# Fitting a nanobody to the strands and loops of a B3 domain

A protein surface built from strands and loops poses a mixed chemical problem. Its exposed backbone needs precisely aligned hydrogen-bond partners, its hydrophobic side chains need a complementary shape, and its charges are costly to strip of water. Here a nanobody met such a surface on a TF-B3 domain-containing protein from Malvaceae. Every structure and outcome below was computed, and none was confirmed by experiment.

Target sequence: MELCSKILKRTDVEVRLSFPTATMRKHFRLDQEGGKSVDFKVTDKYAKVWPFRLYTRNNGHPKPVLTKGWINFVKKNKLRVGDKVIFFVHENGDQLGIRVQRNIKLLGQEHWAEYM

Starting nanobody: QVQLVESGGSLVQPGGSLRLSCAASGRTFSILAMGWFRQAPGKEREFVAAIGLVISLTNYADSAKGRFTLSRDNTKNTVYLQMNSLKPDDTAVYYCAAIRELLSLRRPEEYDYWGQGTQVTVSS

Co-folded model of the target and the binder:
């Protein structure tokens, strides 16, 4: 089950991953008591575990961001602007997963290829 | 820094129903999921069901599917296990557990906090 996806922008590659609030509210309870940050782990297709911190700003426009762990993931996996990051729940409903797709041109046509 | 207190364990007849509750107290803002495990005499502790408190995840063991329902109170860090169509094989001590850093809902080694357990006995 897909939780959310985003095509990475420059700030997502250089600073932190930000999400549209509406997308995140479907699957994350961002308004939990007192908590502005939530630490969680995801697995990639190689079964490697990546720890992230989800943080929500307290300014009336709560835009959730991944701050801790995200840039390390970007650097280690050489993610680029234009890559599509997908957060999902594994089919057994047990674990969180992350996948990355990369846009490629083949015969003048754009295609999404599985990158990781 | 988190305490878990189970309640609701009792003696019931086969086919009966029982509702367990688990209340979390202390630094509960850091809990990502809560789950139920059970241990019968002479057996290993086994997964029953778990629910995410922040991320919308729910998972049931095969033995629980269709008979047990896990729910949470939206205003509290309290989860409930509604057990229907109880069988003698469901006799066990039921433990509540909580995870701070969610990786896997089904693995007991991932759970940071455990309650003392509540006895459920299903006798003919």
């Amino acid at each position: 089950m897909e939780l959310c996806s985003k095509i990475l922008k420059r700030t997502d590659v250089e600073v932190r991953l930000s999400f549209p609030t509406a997308t995140m509210r479907k699957h994350f309870r961002l308004d939990q008591e007192g908590g502005k940050s939530v630490d969680f782990k995801v697995t990639d297709k190689y079964a490697k575990v990546w720890p992230f911190r989800l943080y929500t700003r307290n300014n009336g426009h709560p835009k959730p961001v991944l701050t801790k762990g995200w840039i390390n993931f970007v650097k280690k996996n050489k993610l680029r602007v234009g890559d599509k990051v997908i957060f999902f729940v594994h089919e057994n409903g047990d674990q969180l997963g992350i996948r990355v797709q990369r846009n490629i041109k083949l015969l003048g046509q754009e295609h999404w290829a599985e990158y990781m | 820094q988190v305490q878990l207190v189970e309640s609701g364990g009792s003696l019931v007849q086969p086919g009966g129903s029982l509702r367990l509750s688990c209340a979390a107290s202390g630094r509960t803002f850091s809990i990502l999921a809560m789950g139920w495990f059970r241990q019968a005499p002479g057996k290993e502790r086994e997964f029953v069901a778990a629910i995410g408190l922040v991320i919308s995840l729910t998972n049931y063991a095969d033995s629980a599917k269709g008979r047990f329902t896990l729910s949470r109170d939206n205003t509290k860090n309290t989860v409930y296990l509604q057990m229907n169509s109880l069988k003698p094989d469901d006799t066990a001590v039921y433990y509540c557990a909580a995870i701070r850093e969610l990786l896997s809902l089904r693995r007991p080694e991932e759970y940071d906090y455990w309650g003392q357990g509540t006895q459920v006995t299903v006798s003919s």

Numbering runs sequentially along each chain and follows no antibody scheme. Residues belong to the nanobody, whose binding loops are CDR1, CDR2 and CDR3, unless labelled as the target's.

## Step 1: S56D, N59S, S104T

In CDR2, S56 lay against target H27 and shared a backbone hydrogen bond with it, while N59 bonded to the backbone of target N92. In CDR3, S104 hydrogen-bonded to target D94.

The bottom line on these mutations was essentially unchanged predicted binding, so the starting design stayed. D56 kept the old contacts and added a salt bridge to target R29, S59 kept its bond, and T104 lost the one to target D94. Gains and losses may have cancelled.

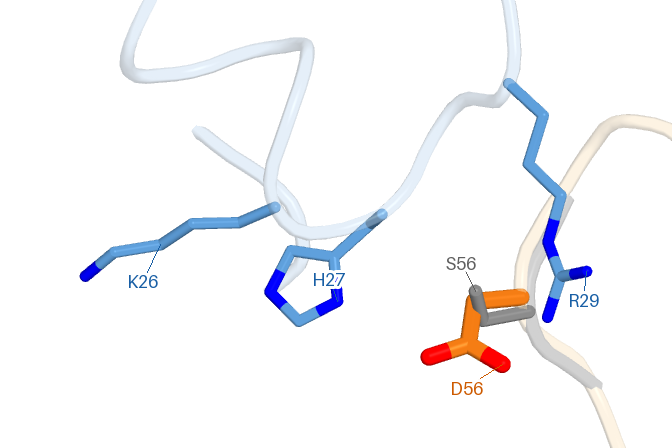
S56D beside target K26, H27 and R29, with the old side chain gray, the new one orange and target residues blue. Only one of the repeated predictions is pictured each time, with dashes for its possible hydrogen bonds; a bond that most other predictions lack is treated as absent in the text.

## Step 2: V54I, E101K, L103Y, L105M

V54 paired backbones with target R29 and touched target V38. E101 formed a salt bridge with target K41, L103 rested on target K41 and V49, and the L105 backbone bonded to target D94.

Once these mutations were introduced, the nanobody became a weaker predicted binder, and they were dropped. It could not be placed reliably. Reversing the charge beside target K41 is a plausible cause, but was not tested alone.

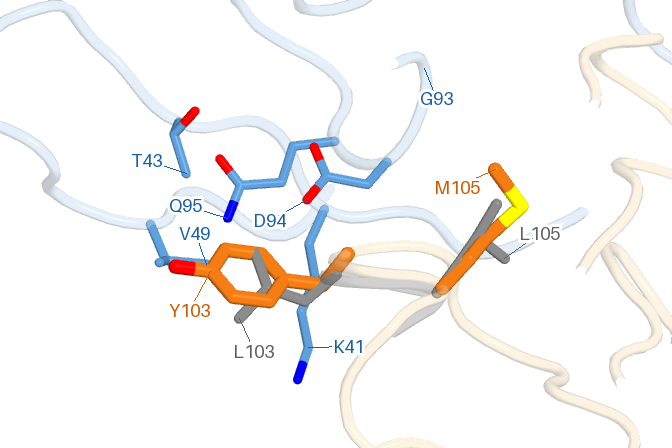
L103Y and L105M with target K41, V49, D94 and Q95.

## Step 3: S56D, S104T, P108L

S56 and S104 contacted target H27 and D94, respectively, whereas P108 in CDR3 had no consistent partner.

After these mutations, predicted affinity was about level with the starting design, which was retained. D56 held target H27, this time without a salt bridge. T104 bonded to both the backbone and side chain of target D94, and L108 stayed out of regular contact. The interface had changed little.

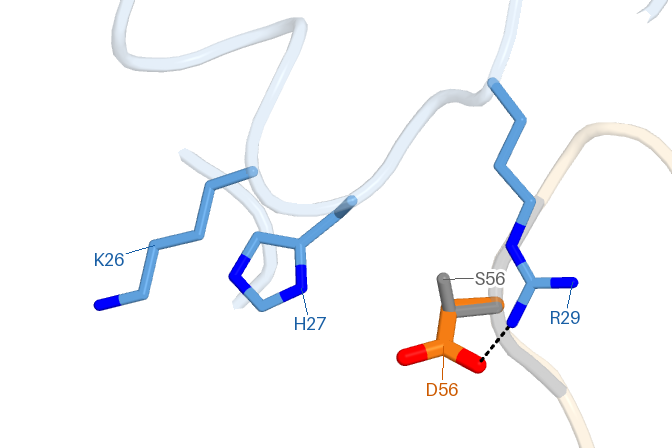
S56D with target K26, H27 and R29.

## Step 4: L32A, V54Y, N59S, S104T

L32 in CDR1 and V54 both leaned on target V38. N59 and S104 hydrogen-bonded to the loop carrying target N92 and D94.

The verdict on this set was improved predicted binding, making it the best design so far. Y54 preserved valine's contacts, A32 and S59 only grazed the target, and T104 bonded to the backbone of target D94 while touching target Q95. E101, L102 and L103 gained packing against target D39, L96 and V42, respectively. CDR3 apparently sat more snugly, though no single mutation can take the credit.

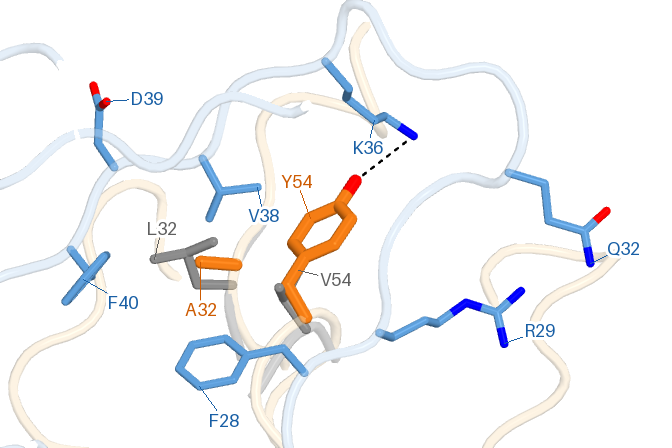
V54Y and L32A with target F28, R29, V38 and D39.

## Step 5: A32L, L53W

A32 only brushed target V38 and D39, and L53 in CDR2 scarcely reached target R29.

With both mutations in place, the nanobody became a weaker predicted binder, and neither was kept. L32 regained target V38, but W53 found no lasting partner. E101 and L102 lost their packing on target D39 and L96, suggesting that added bulk at one or both positions shifted CDR3.

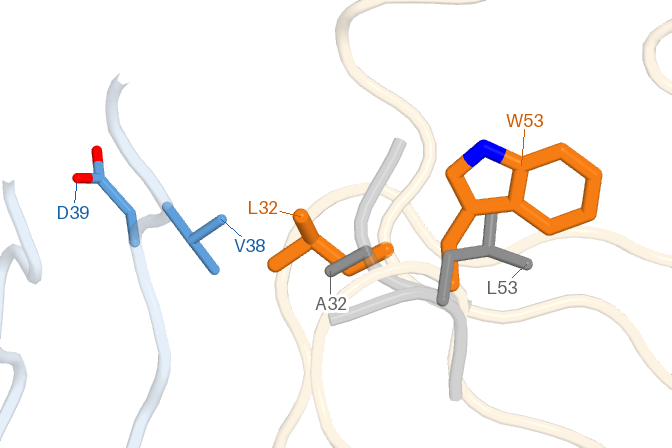
A32L and L53W with target V38 and D39.

## Step 6: I55V

I55 in CDR2 nestled against two aromatic residues, target F28 and F40.

After I55V, the nanobody showed a predicted loss in affinity relative to the best design so far, so isoleucine stayed. Valine, one carbon smaller, still touched target F28 but no longer reached target F40. Because this mutation came alone, it is good evidence that hydrophobic reach mattered here.

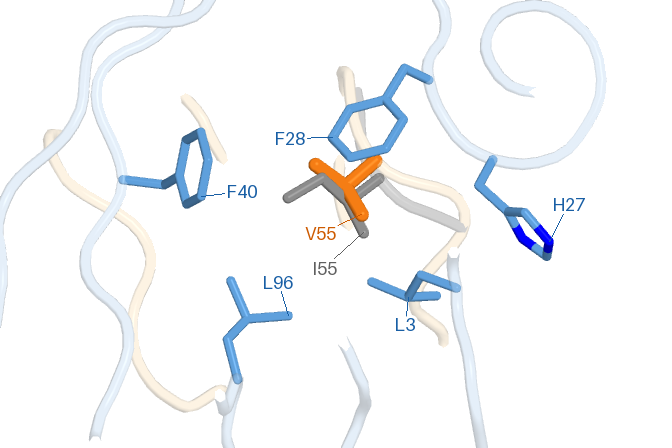
I55V with target L3, H27, F28, F40 and L96.

## Step 7: I55T, R100H, E101S

I55 contacted target F28 and F40, and R100 skimmed target D39. E101 lay against target D39 and K41, forming a salt bridge with the latter.

The result was far poorer predicted binding, with no dependable pose, and the set was discarded. Threonine would bring a shorter, polar side chain to the aromatic patch, and serine would remove a charge pair. Either might have contributed.

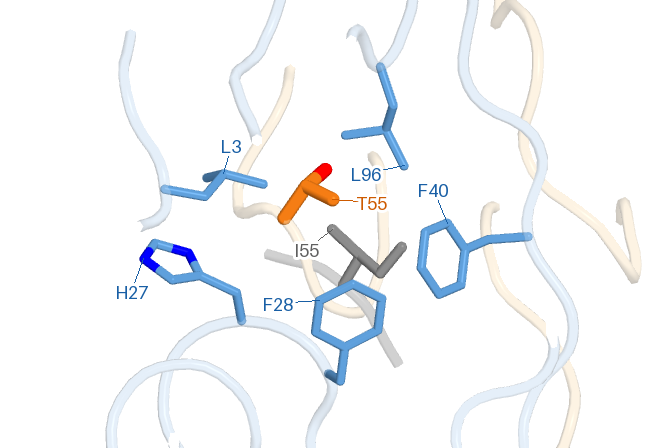
I55T with target L3, H27, F28, F40 and L96.

## Step 8: Y54I, L103V, L105S

Y54 contacted target R29 and V38. L103 touched target K41, V42, V49 and Q95 and paired backbones with target L96, as L105 did with target D94.

Once mutated, the nanobody became a much weaker predicted binder and was set aside. Its placement was too uncertain to read contacts from. Shortening the well-surrounded L103 may have cost packing, although the other mutations could also be responsible.

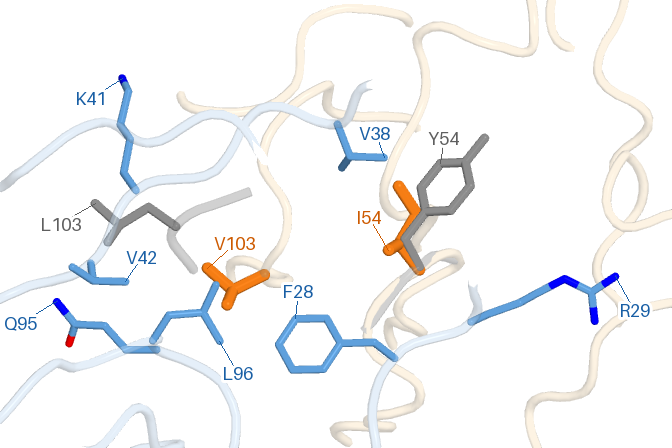
L103V and Y54I, laid onto the earlier design's pose, with target R29, V38, K41, V42 and L96.

## Step 9: S59N, L102F, L105I

S59 lightly touched target N92, G93 and D94. L102 paired backbones with target K41 and rested on target L96, while L105 bonded to the backbone of target D94.

After these mutations, predicted affinity fell below the best design so far, which stood. N59 bonded to the backbones of target N92 and G93, and F102 and I105 kept the old contacts. However, L103 lost target V42 and its backbone bond to target L96, and T104 lost its bond to target D94. The new shapes on either side may have displaced them.

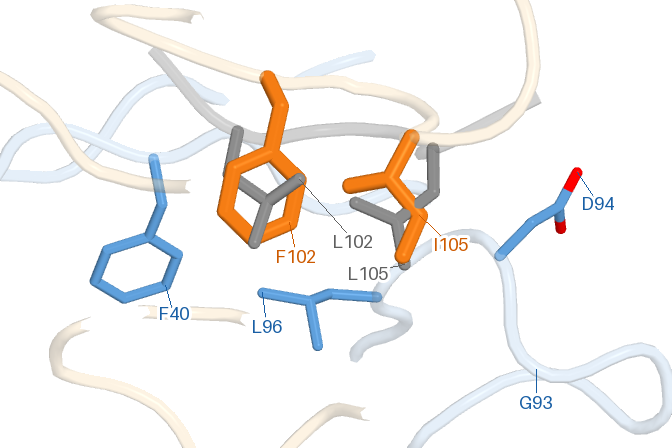
L102F and L105I with target F40, G93, D94 and L96.

## Step 10: E101P, L102M, L103I

These consecutive residues ran along the strand bearing target K41, supplying a salt bridge, backbone hydrogen bonds and packing.

The bottom line was much poorer predicted binding, and the mutations were dropped. No trustworthy pose emerged. Proline removes the charge and constrains the backbone, while isoleucine branches close to it, so this stretch may no longer have fitted the strand.

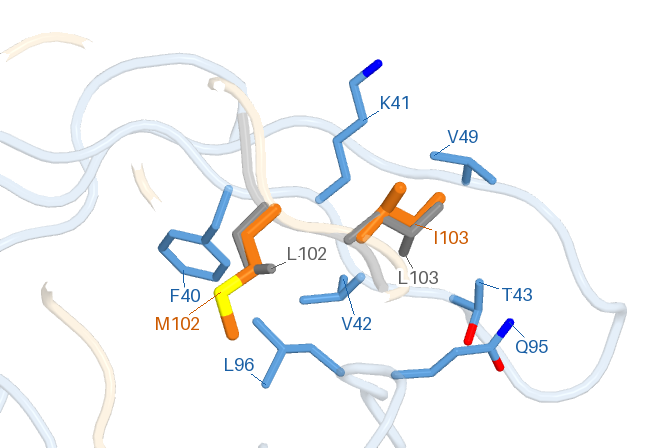
L103I and L102M with target F40, K41, V42, V49 and L96.

## Step 11: L53F

L53 made only glancing contact with target R29.

Once L53F was introduced, the nanobody became a tighter predicted binder and the best design so far. F53 also hardly touched target R29. In CDR3, T104 and R106 shifted contacts from target D94 to target G93, and L105 lost its backbone bond. The gain belongs to this mutation, but the contacts do not explain it.

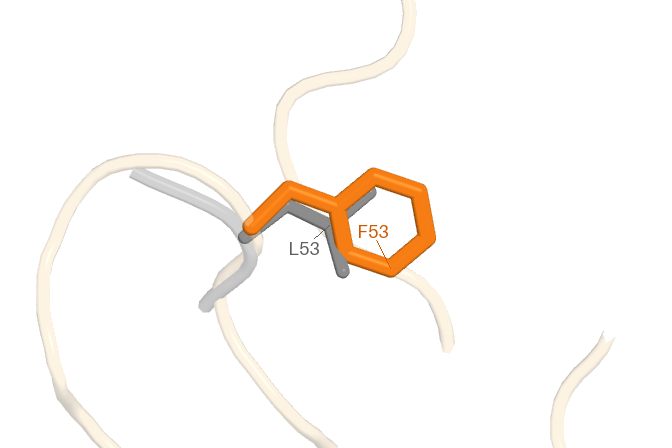
L53F, with no target residue close enough to draw.

## Step 12: I55V, S59T, E101R

In the updated design, I55 touched target L3, F28 and L96, S59 hydrogen-bonded to target D94, and E101 lay against target D39 and K41.

After these mutations, the nanobody showed a large predicted loss in affinity and was not carried forward. It had no reliable pose. I55V had already been unfavorable alone, and placing arginine beside target K41 may have added repulsion.

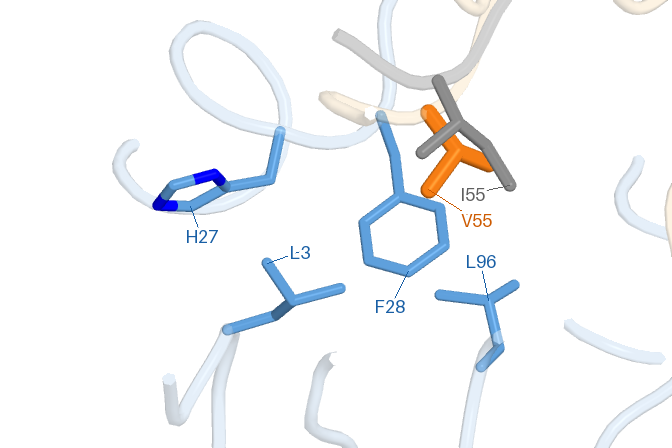
I55V with target L3, H27, F28 and L96.

## Step 13: F53L, Y54I

F53 grazed target R29, while Y54 bonded to that residue's backbone and rested on target V38.

The verdict on this pair was far poorer predicted binding, so both were rejected. Local contacts persisted, but I55 lost target L96 and R106 lost target G93. Undoing L53F probably explains part of the loss. Isoleucine may also have fitted poorly at 54, though its own contacts do not show why.

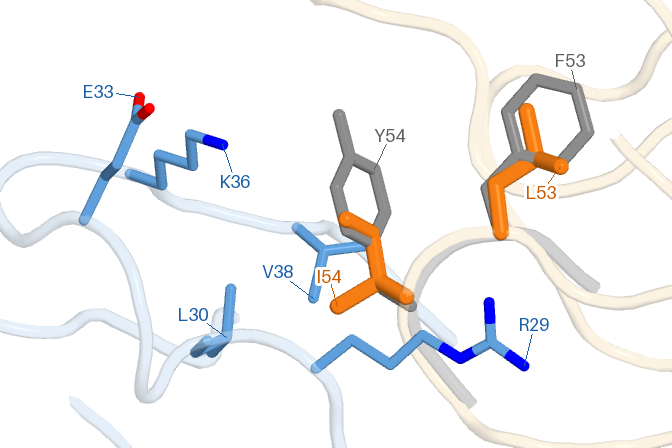
Y54I and F53L with target R29, L30, E33, K36 and V38.

## Step 14: F29Y, F53M

F29 in CDR1 just reached target K36, and F53 just reached target R29.

With these mutations, the nanobody became a much weaker predicted binder, and neither was adopted. Y29 brushed target G35 and S37, and M53 stayed marginal. The salt bridge to target K41 passed from E110 to E101, L105 regained its backbone bond, and R106 lost target G93. These exchanges do not readily explain so large a loss.

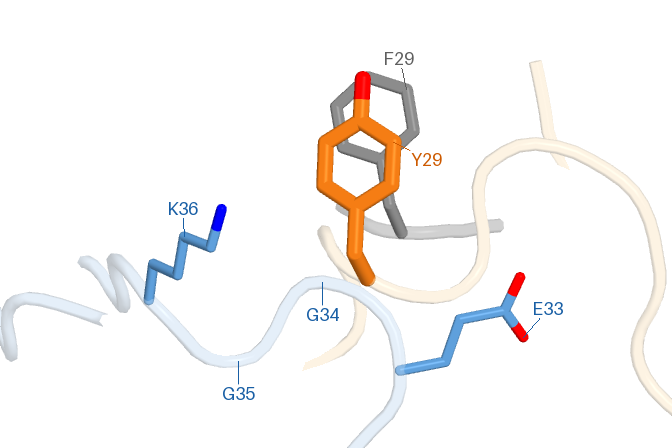
F29Y with target E33, G34, G35 and K36.

## Step 15: Y54V, R100K, P108L

Y54 contacted target R29 and V38, R100 skimmed target D39, and P108 had no regular partner.

After these mutations, the nanobody showed a predicted gain in affinity and became the best design so far. Each new residue behaved like its predecessor, while R106 gained packing on target D94. The tyrosine ring was evidently dispensable in this combination, but the source of the gain remained unclear.

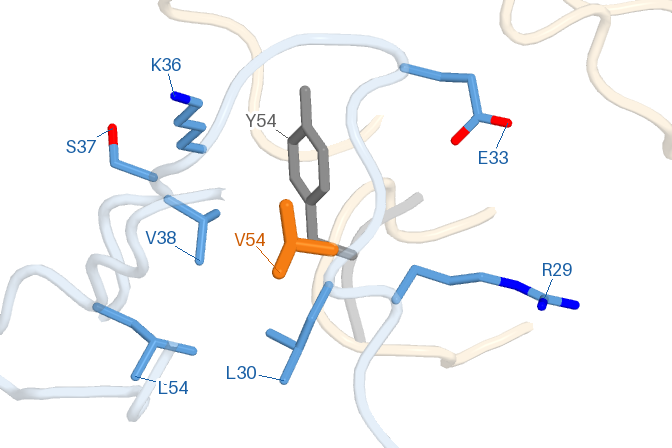
Y54V with target R29, L30, K36, S37 and V38.

## Step 16: F53E, R106I

F53 sat at the fringe of target R29. R106 lay against target G93 and D94, forming a salt bridge with the latter.

The bottom line on this pair was improved predicted binding, and both were kept. The backbones of E53 and G52 now hydrogen-bonded to target R29, and framework R72 packed against it despite their like charges. I106 gave up the salt bridge and only brushed the loop. Glutamate may have eased repulsion between the arginines, but the mutations were not tested separately.

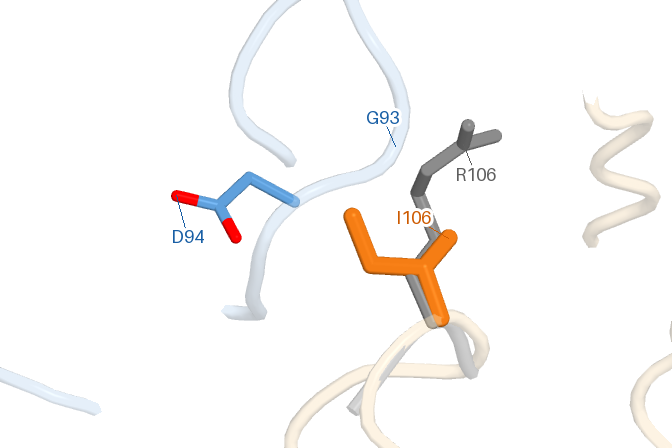
R106I with target G93 and D94.

## The resulting design

The design from step 16 was the best overall, with a confidently modelled interface and far better predicted binding than the start. It carried L32A, L53E, N59S, R100K, S104T, R106I and P108L, while position 54 had returned to valine.

Final nanobody: QVQLVESGGSLVQPGGSLRLSCAASGRTFSIAAMGWFRQAPGKEREFVAAIGEVISLTSYADSAKGRFTLSRDNTKNTVYLQMNSLKPDDTAVYYCAAIKELLTLIRLEEYDYWGQGTQVTVSS

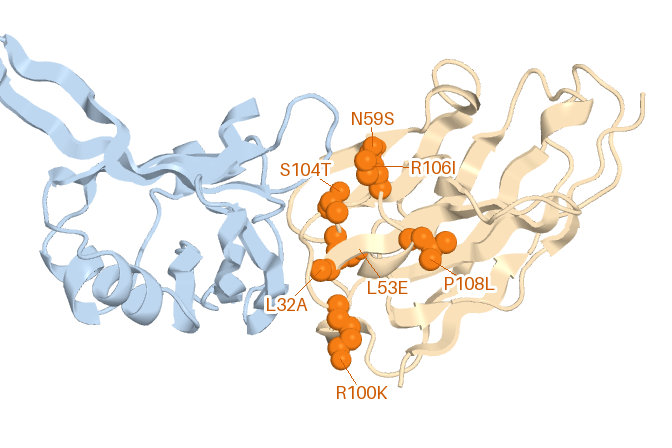
The final complex, with the target pale blue, the nanobody pale orange and side chains that differ from the start as orange spheres.

## What this target wants

The predictions favored backbone hydrogen bonds supported by hydrophobic packing. In CDR2, positions 52 to 54 engaged target R29, S56 paired with target H27, and L57 covered target V89. Position 55 favored isoleucine, long enough to reach both target F28 and F40. Valine or tyrosine served at 54. Phenylalanine beat leucine at 53, and glutamate did better still when accompanied by I106.

In CDR3, the predictions favored leucines at 102 and 103 against target K41, V42 and L96, with acidic E101 and E110 near target K41. A small hydroxyl-bearing residue at 104 suited target D94.

They argued against shortening I55. Every variant that introduced I54 or replaced E101, L102, L103 or L105 also fared worse, although always alongside other mutations. Salt bridges alone were a poor guide, since predicted binding stayed level in one step that added them and improved in another that gave one up.